User: This nanobody is designed against sn-1-specific diacylglycerol lipase ABHD11 from an unclassified Rotaria. How does it sit?

Target: MNKFLKCCSGLISFNGKNRTILFSFQRFQHISSTSAVTLVEDVYNPRKGMADPERCLIISHGLFGTRTNWRSLAKAFSERAKIKVVTVDMRNHGNSPYTTSMTYFDMASDLIRTIEKHSMPKTILMGHSMGGKASMLVALEKM

Starting design: QVQLQESGGGLVQPGGSLRLSCAASGTTFSYNSLGWYRQAPGKERELVASIDSEDNPQYAESVEGRFTISRDNVKNTLYLQMNSLKPEDTAMYYCRDYKNESWGQGTQVTVSS

Predicted starting complex, target first:
């Protein structure tokens, strides 16, 4: 059974009801970073002391946004939690590559490449709207 | 199976220098976040230095300016150059590969006259 069917079944079970909620048998393609684009990012570390080398927070903006939407929050998170925080320009936004395709699978693959670039065991994904949906797809693939 | 083996520890006088090495097998260190930890008797293991996937280092305040973390991707080896050693640097030193969540067995550093 592919990962999407397992994840969809899990979501239905989470609600505790298996009624007529859209039960899709559509195969969910495995998300890979091989066709991804490299996203432009800003990296924030604590000004004082060391960042926890095991954790990274990646923040994705919503539609029409850029990584600067999160600048102040990223700085605050990094300083208070003592972790590396990364804000990205999603594809077709800001200074990241512009392509003809921008599906949520495309954006999830871009985020997977970003996760792999930073090589940390405890990656936290945060996203607003569009970025949130892309982040959820990454989380479902990594389950 | 990832295996990490530290070496280069020993007995050294205050003010002396040592270079610790951590050789890896079963993984490639390229782009891994890596760290050196130490544990003195009766104390908790503490982070001494780390290096991220882009080779940006961080240091504990107690060692900054004296210790240098680096890696050699050709030799698949992490290093800790320790200069101006002090008795309070006496500890078992451990290599950490964050990606693989792996520890080495440790190498003892003793700074004593």
């Amino acid at each position: 059974m592919n990962k999407f069917l397992k994840c969809c079944s899990g979501l239905i079970s989470f609600n505790g009801k298996n009624r007529t909620i859209l039960f899709s048998f559509q195969r969910f393609q495995h998300i890979s970073s091989t066709s991804a684009v490299t996203l432009v990012e800003d990296v924030y570390n604590p000004r004082k002391g060391m960042a926890d080398p095991e954790r990274c927070l990646i923040i994705s903006h919503g539609l029409f946004g850029t990584r600067t939407n999160w600048r102040s929050l990223a700085k605050a998170f990094s300083e208070r939690a003592k972790i590396k925080v990364v804000t990205v320009d999603m594809r077709n936004h800001g200074n990241s590559p512009y392509t003809t395709s921008m599906t949520y699978f495309d954006m999830a693959s871009d985020l997977i490449r970003t996760i792999e670039k930073h090589s940390m065991p405890k990656t936290i994904l945060m996203g607003h709207s569009m970025g949130g949906k892309a982040s959820m797809l990454v989380a479902l693939e990594k389950m | 199976q990832v295996q990490l083996q530290e070496s280069g520890g020993g007995l050294v006088q205050p003010g002396g220098s040592l270079r610790l090495s951590c050789a890896a097998s079963g993984t490639t260190f390229s782009y891994n976040s890596l760290g050196w930890y130490r544990q003195a008797p009766g104390k908790e293991r503490e982070l001494v230095a780390s290096i991220d996937s882009e080779d940006n280092p961080q240091y504990a305040e107690s060692v900054e300016g004296r210790f240098t973390i680096s890696r050699d991707n050709v030799k698949n080896t992490l290093y800790l150059q320790m200069n101006s050693l002090k008795p309070e640097d006496t500890a078992m030193y451990y290599c950490r590969d964050y990606k693989n969540e792996s520890w080495g067995q440790g190498t003892q550093v003793t700074v004593s006259s």

Model: It spans two target patches, Met50 to Glu54 and Lys117 to Pro121, numbering each chain sequentially rather than by an antibody scheme. Framework Leu47 rests on target Met50 and Pro53, CDR1 reaches target Ser119, and CDR2 and CDR3 touch both patches. Salt bridges join binder Asp52 to target Lys84, binder Glu54 to target Lys117, and binder Arg96 to the target's own Glu54. All structures and binding effects here are computed, not measured.

User: What about Tyr31→Phe, Asp52→Phe and Ser53→Glu? Tyr31's backbone hydrogen-bonds to target Ser119, Asp52 pairs with target Lys84, and Ser53 bonds to target Lys117's backbone.

Model: This design is a far poorer predicted binder, with no reliable pose. Phenylalanine cannot form a salt bridge, a plausible cost, though the mutations' effects cannot be separated.

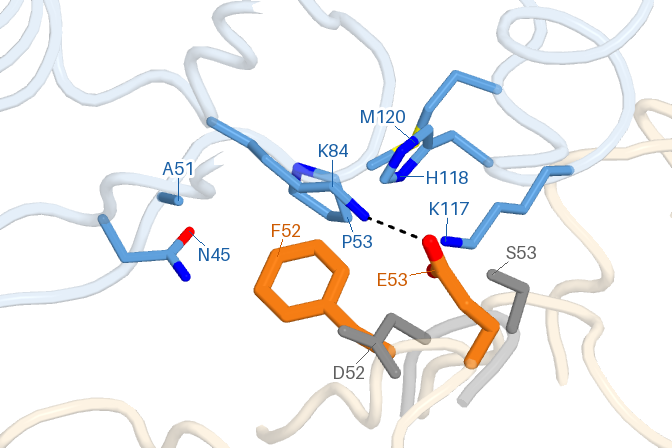
Asp52→Phe and Ser53→Glu near target Lys84 and Lys117, with old side chains gray, new ones orange and target residues blue. Here and below, any dashes link polar atoms that lie close in one sampled model; the text goes by what most predictions agree on, which may be fewer bonds.

User: And binder Glu54→Gln with Tyr98→Leu? The glutamate pairs with target Lys117 but lies near target Glu41; Tyr98 covers target Pro53, Glu54 and Pro121.

Model: The calculation strongly disfavors the pair and cannot place the binder confidently. Leucine may be a poor substitute for a flat ring against prolines.

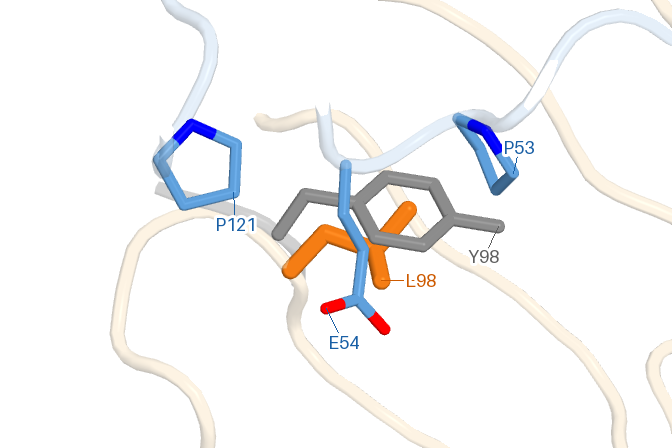
Tyr98→Leu beside target Pro53, Glu54 and Pro121.

User: How about Ser33→Arg, Ser50→Ala and Ser53→Ala? Ser33 grazes both patches, Ser50 rests on target Pro53, and Ser53 bonds to target Lys117.

Model: They are expected to hurt badly. No dependable pose emerges, so it is only a guess that arginine is too large for the space between the patches.

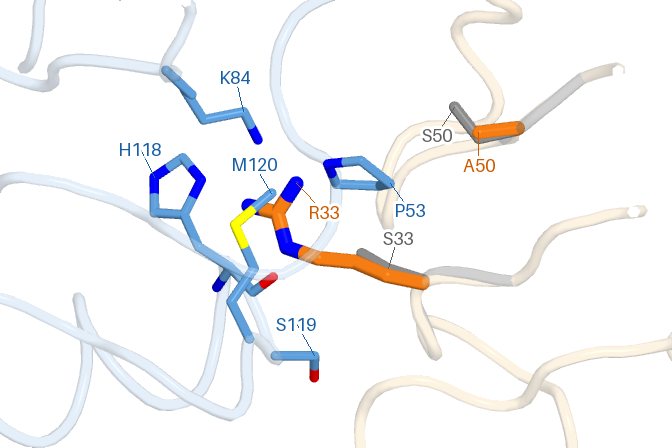
Ser33→Arg and Ser50→Ala laid onto the starting pose, near target Pro53, His118 and Met120.

User: What of Ser53→Arg, replacing that same hydrogen-bonding serine, with Tyr59→Phe, where the tyrosine just brushes target Met50?

Model: The design is expected to be a weaker binder than the start, and its placement is uncertain. A long, positive arginine may fit poorly beside target Lys117.

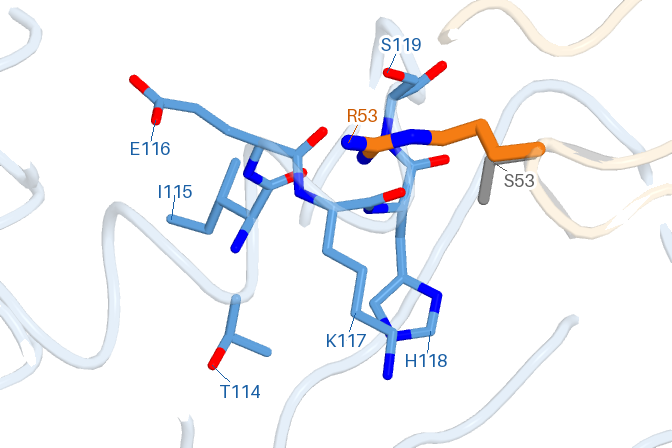
Ser53→Arg overlaid on the starting pose, beside target Glu116, Lys117 and His118.

User: And Gln58→Thr with Glu101→Lys? Gln58 lies against target Met50 and Ala51, bonding to the latter's backbone; Glu101 touches target Pro121.

Model: The modelled interaction gets much weaker, leaving no trustworthy pose. Perhaps branched threonine cannot orient itself to keep the backbone bond.

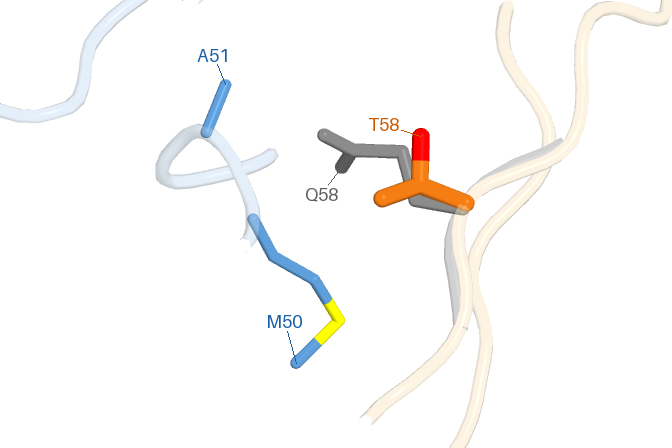
Gln58→Thr laid onto the starting pose, by target Met50 and Ala51.

User: What happens with Tyr31→Met, Ser33→Val and binder Glu54→Gln? The originals respectively bond to target Ser119, graze both patches, and sit near target Lys117 and Glu41.

Model: This design is favored by the calculation and becomes the current lead. Met31 keeps the backbone bond, Val33 packs against target Pro53, and Gln54 rests on target Lys117. Binder Ser53 adds a bond to target His118's backbone, while binder Arg96 loses its salt bridge and Glu101 its packing. Added nonpolar contact and less repulsion from target Glu41 may outweigh the lost charge pairs. Gln54's presence here also suggests Leu98 is the problem in their earlier pairing.

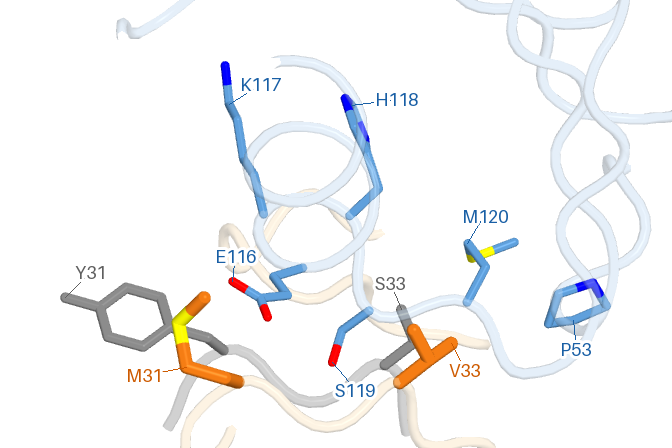
Ser33→Val and Tyr31→Met near target Pro53, Lys117 and Ser119.

User: From that lead, what about Val33→Ile, Ser53→Gly and Arg96→Tyr? Val33 meets target Pro53, Ser53 bonds to target Lys117 and His118, and Arg96 skims target Glu54.

Model: The result is a much poorer predicted binder without a settled pose. Glycine removes the bonding hydroxyl and may loosen the loop, though either other mutation could contribute.

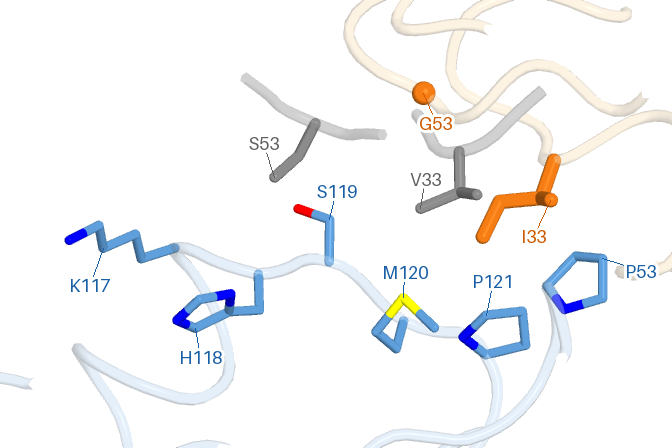
Val33→Ile and Ser53→Gly near target Pro53, Lys117 and His118.

User: And Ser53→His, Gln58→Arg and Tyr98→Lys? Ser53 and Gln58 bond to the target backbone, and Tyr98 covers target Pro53, Glu54 and Pro121.

Model: Together they are expected to hurt greatly. The new contacts are uncertain, but disturbing backbone bonds on both patches while removing the ring probably costs too much.

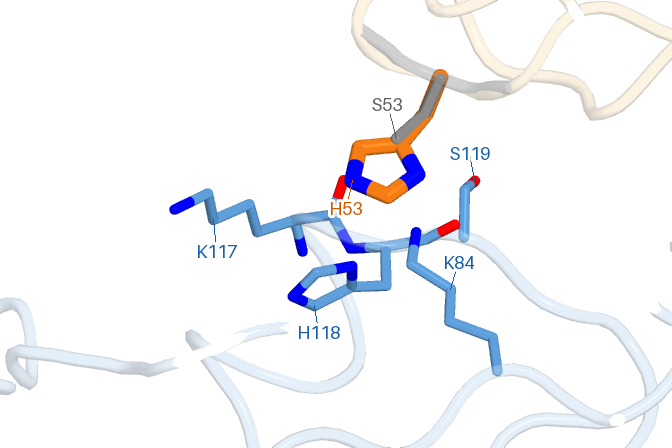
Ser53→His overlaid on the lead's pose, near target Lys84, Lys117 and His118.

User: What about Tyr98→Phe with Lys99→Asn? Tyr98 has those same contacts, while Lys99 has no steady partner.

Model: The modelled interaction gets stronger, making this the current lead. Phe98 stays on target Pro53 and Glu54, while Asn99 takes over target Pro121 and bonds to target Ser119's backbone. Binder Met31 gains packing on target Ser119, as does Val33 on target Pro121; binder Arg96 regains its salt bridge, though Ser50 eases off target Pro53. The short amide plausibly suits the exposed backbone, but neither mutation is isolated.

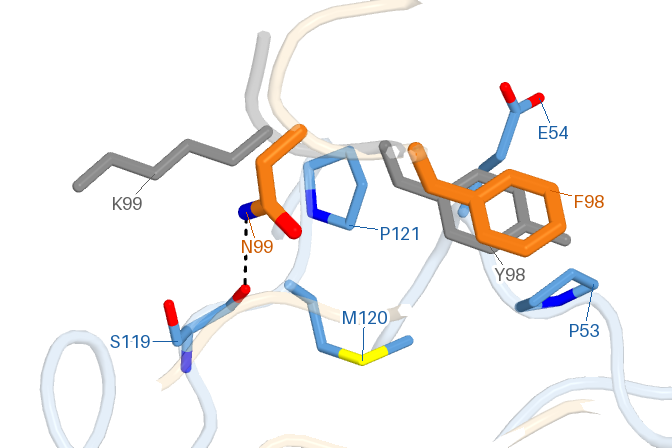
Tyr98→Phe and Lys99→Asn beside target Pro53, Glu54, Ser119 and Pro121.

User: How do Thr28→Asp and Ser53→Ala fare? Thr28 makes no lasting contact; Ser53 bonds to target Lys117 and His118.

Model: Predicted binding is about unchanged, so the current lead stays. Asp28 finds no partner, Ala53 only grazes the target, and binder Met31 loses its packing on target Ser119. Binder Gln54 gains a bond to target Lys117's backbone, possibly compensating for the missing hydroxyl.

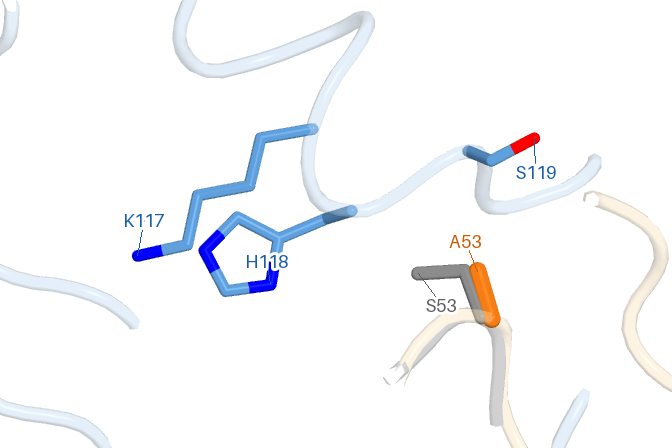
Ser53→Ala beside target Lys117, His118 and Ser119.

User: And Asn56→Thr, Gln58→Ser and Glu101→Lys? Of these, only Gln58 steadily touches the target, at Met50 and Ala51.

Model: This is a better predicted binder and becomes the current lead. Ser58 bonds to the backbone of target Gly49 and Ala51, and framework Ala60 settles on target Met50, although binder Arg96's salt bridge goes. Thr56 brushes target Asn45, and Lys101 remains unengaged. The small serine may let this target loop come closer, though the credit could be shared.

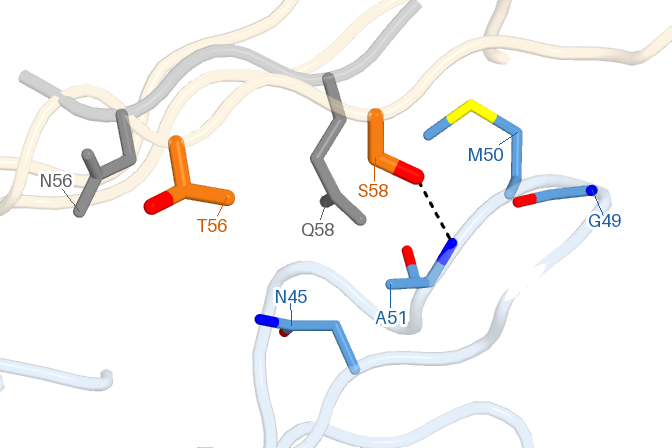
Gln58→Ser and Asn56→Thr near target Asn45, Gly49, Met50 and Ala51.

User: What of Ser50→Ile with Phe98→Tyr? Ser50 lightly touches target Met50, Ala51 and Pro53; Phe98 lies on target Pro53 and Glu54.

Model: The pair is heavily disfavored by the calculation. Ile50 packs against target Met50 and Pro53, and Tyr98 keeps the ring's contacts. However, binder Ser53 loses its bond to target Lys117, Ser58 its bond to target Gly49, and Ala60 its packing. Since earlier leads accommodate Tyr98, isoleucine wedging the surfaces apart seems the likelier cause.

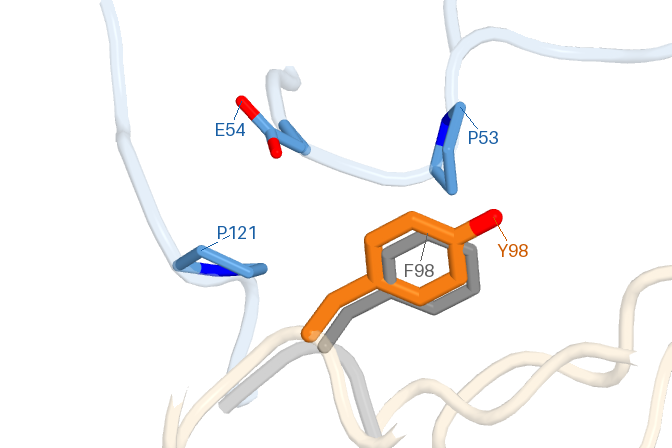
Phe98→Tyr beside target Pro53, Glu54 and Pro121.

User: How about Met31→Gln, Ser58→Phe and Asn99→Ile? Met31 contacts target Lys117 and Ser119, Ser58 bonds to target Gly49 and Ala51, and Asn99 holds target Ser119 and Pro121.

Model: This design is expected to be a far weaker binder, and no convincing pose appears. Neither the Phe58 nor the Ile99 side chain can hydrogen-bond, which probably loosens both patches.

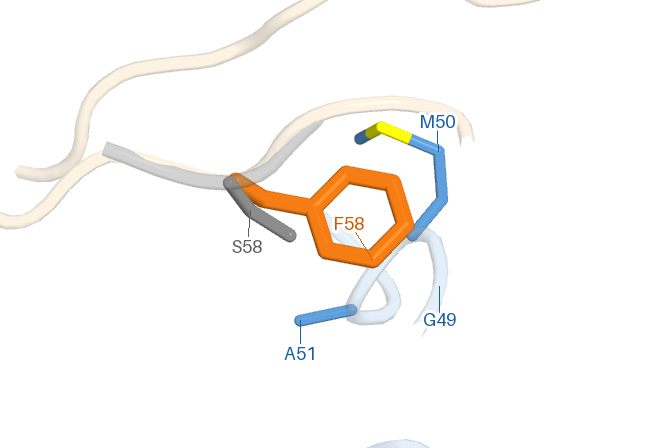
Ser58→Phe laid onto the lead's pose, by target Gly49, Met50 and Ala51.

User: And Ser53→Phe with Phe98→Asp? The serine bonds to target Lys117 and His118; the ring covers target Pro53 and Glu54.

Model: The modelled interaction gets far weaker, with the binder's position unresolved. Aspartate would put a negative charge by target Glu54, and Phe53 may crowd the target backbone.

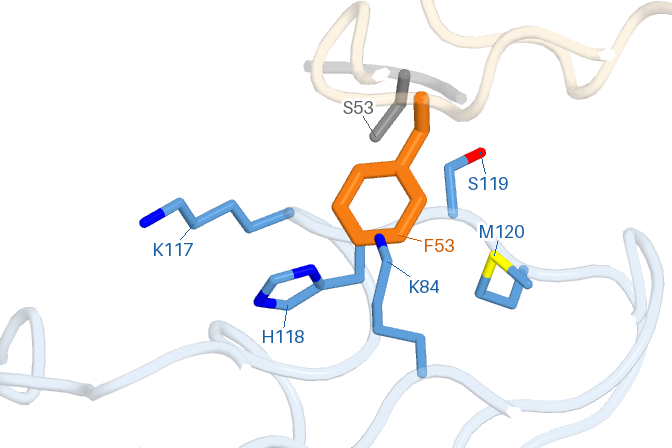
Ser53→Phe near target Lys84, Lys117 and His118.

User: What about Gln54→Asn with Arg96→Glu? In the current lead, Gln54 bonds to target Lys117's backbone, and Arg96 just reaches target Glu54.

Model: These mutations are expected to hurt. Asn54 merely skims target Lys84 and His118, Glu96 has no steady contact, and binder Ser53 also loses its bond to target Lys117. Asparagine may be too short, and target Glu54 may repel the new glutamate.

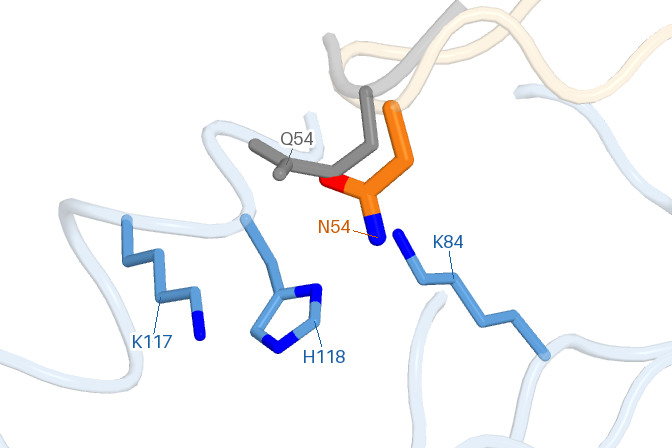
Gln54→Asn near target Lys84, Lys117 and His118.

User: Which design comes out best overall?

Model: The one carrying Tyr31→Met, Ser33→Val, Glu54→Gln, Asn56→Thr, Gln58→Ser, Tyr98→Phe, Lys99→Asn and Glu101→Lys. It is a far better predicted binder than the start, with a confidently modelled interface.

Final design: QVQLQESGGGLVQPGGSLRLSCAASGTTFSMNVLGWYRQAPGKERELVASIDSQDTPSYAESVEGRFTISRDNVKNTLYLQMNSLKPEDTAMYYCRDFNNKSWGQGTQVTVSS

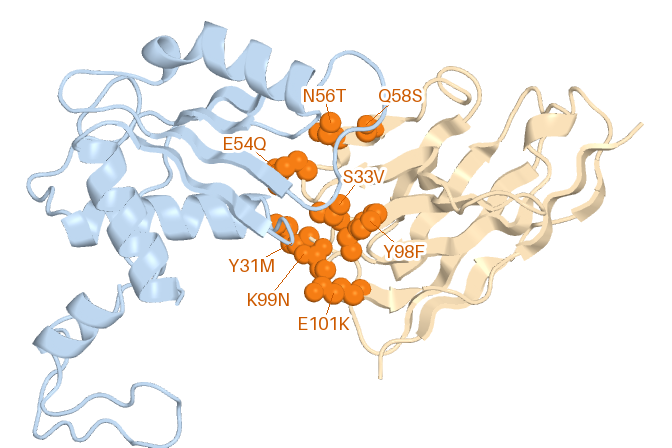
The final complex, with the target pale blue, the binder pale orange and side chains that differ from the start as orange spheres.

User: So what does this target want from a binder?

Model: The predictions favor neutral polar side chains that hydrogen-bond to its backbone: Ser58 at target Gly49 and Ala51, Ser53 and Gln54 around target Lys117, and Asn99 at target Ser119. Alanine also appears tolerable at binder position 53.

Around these bonds, they favor well-fitted nonpolar packing: Val33 and an aromatic residue 98 on target Pro53, Leu47 and Ala60 on target Met50, and Met31 on target Lys117 and Ser119. Binder Asp52 keeps its salt bridge to target Lys84, whereas the other starting salt bridges seem dispensable.

They disfavor designs with bulky residues at binder positions 50, 53 or 58, no ring at 98, or acids facing target Glu54. Because every design changes several residues together, these preferences for single positions remain inferences.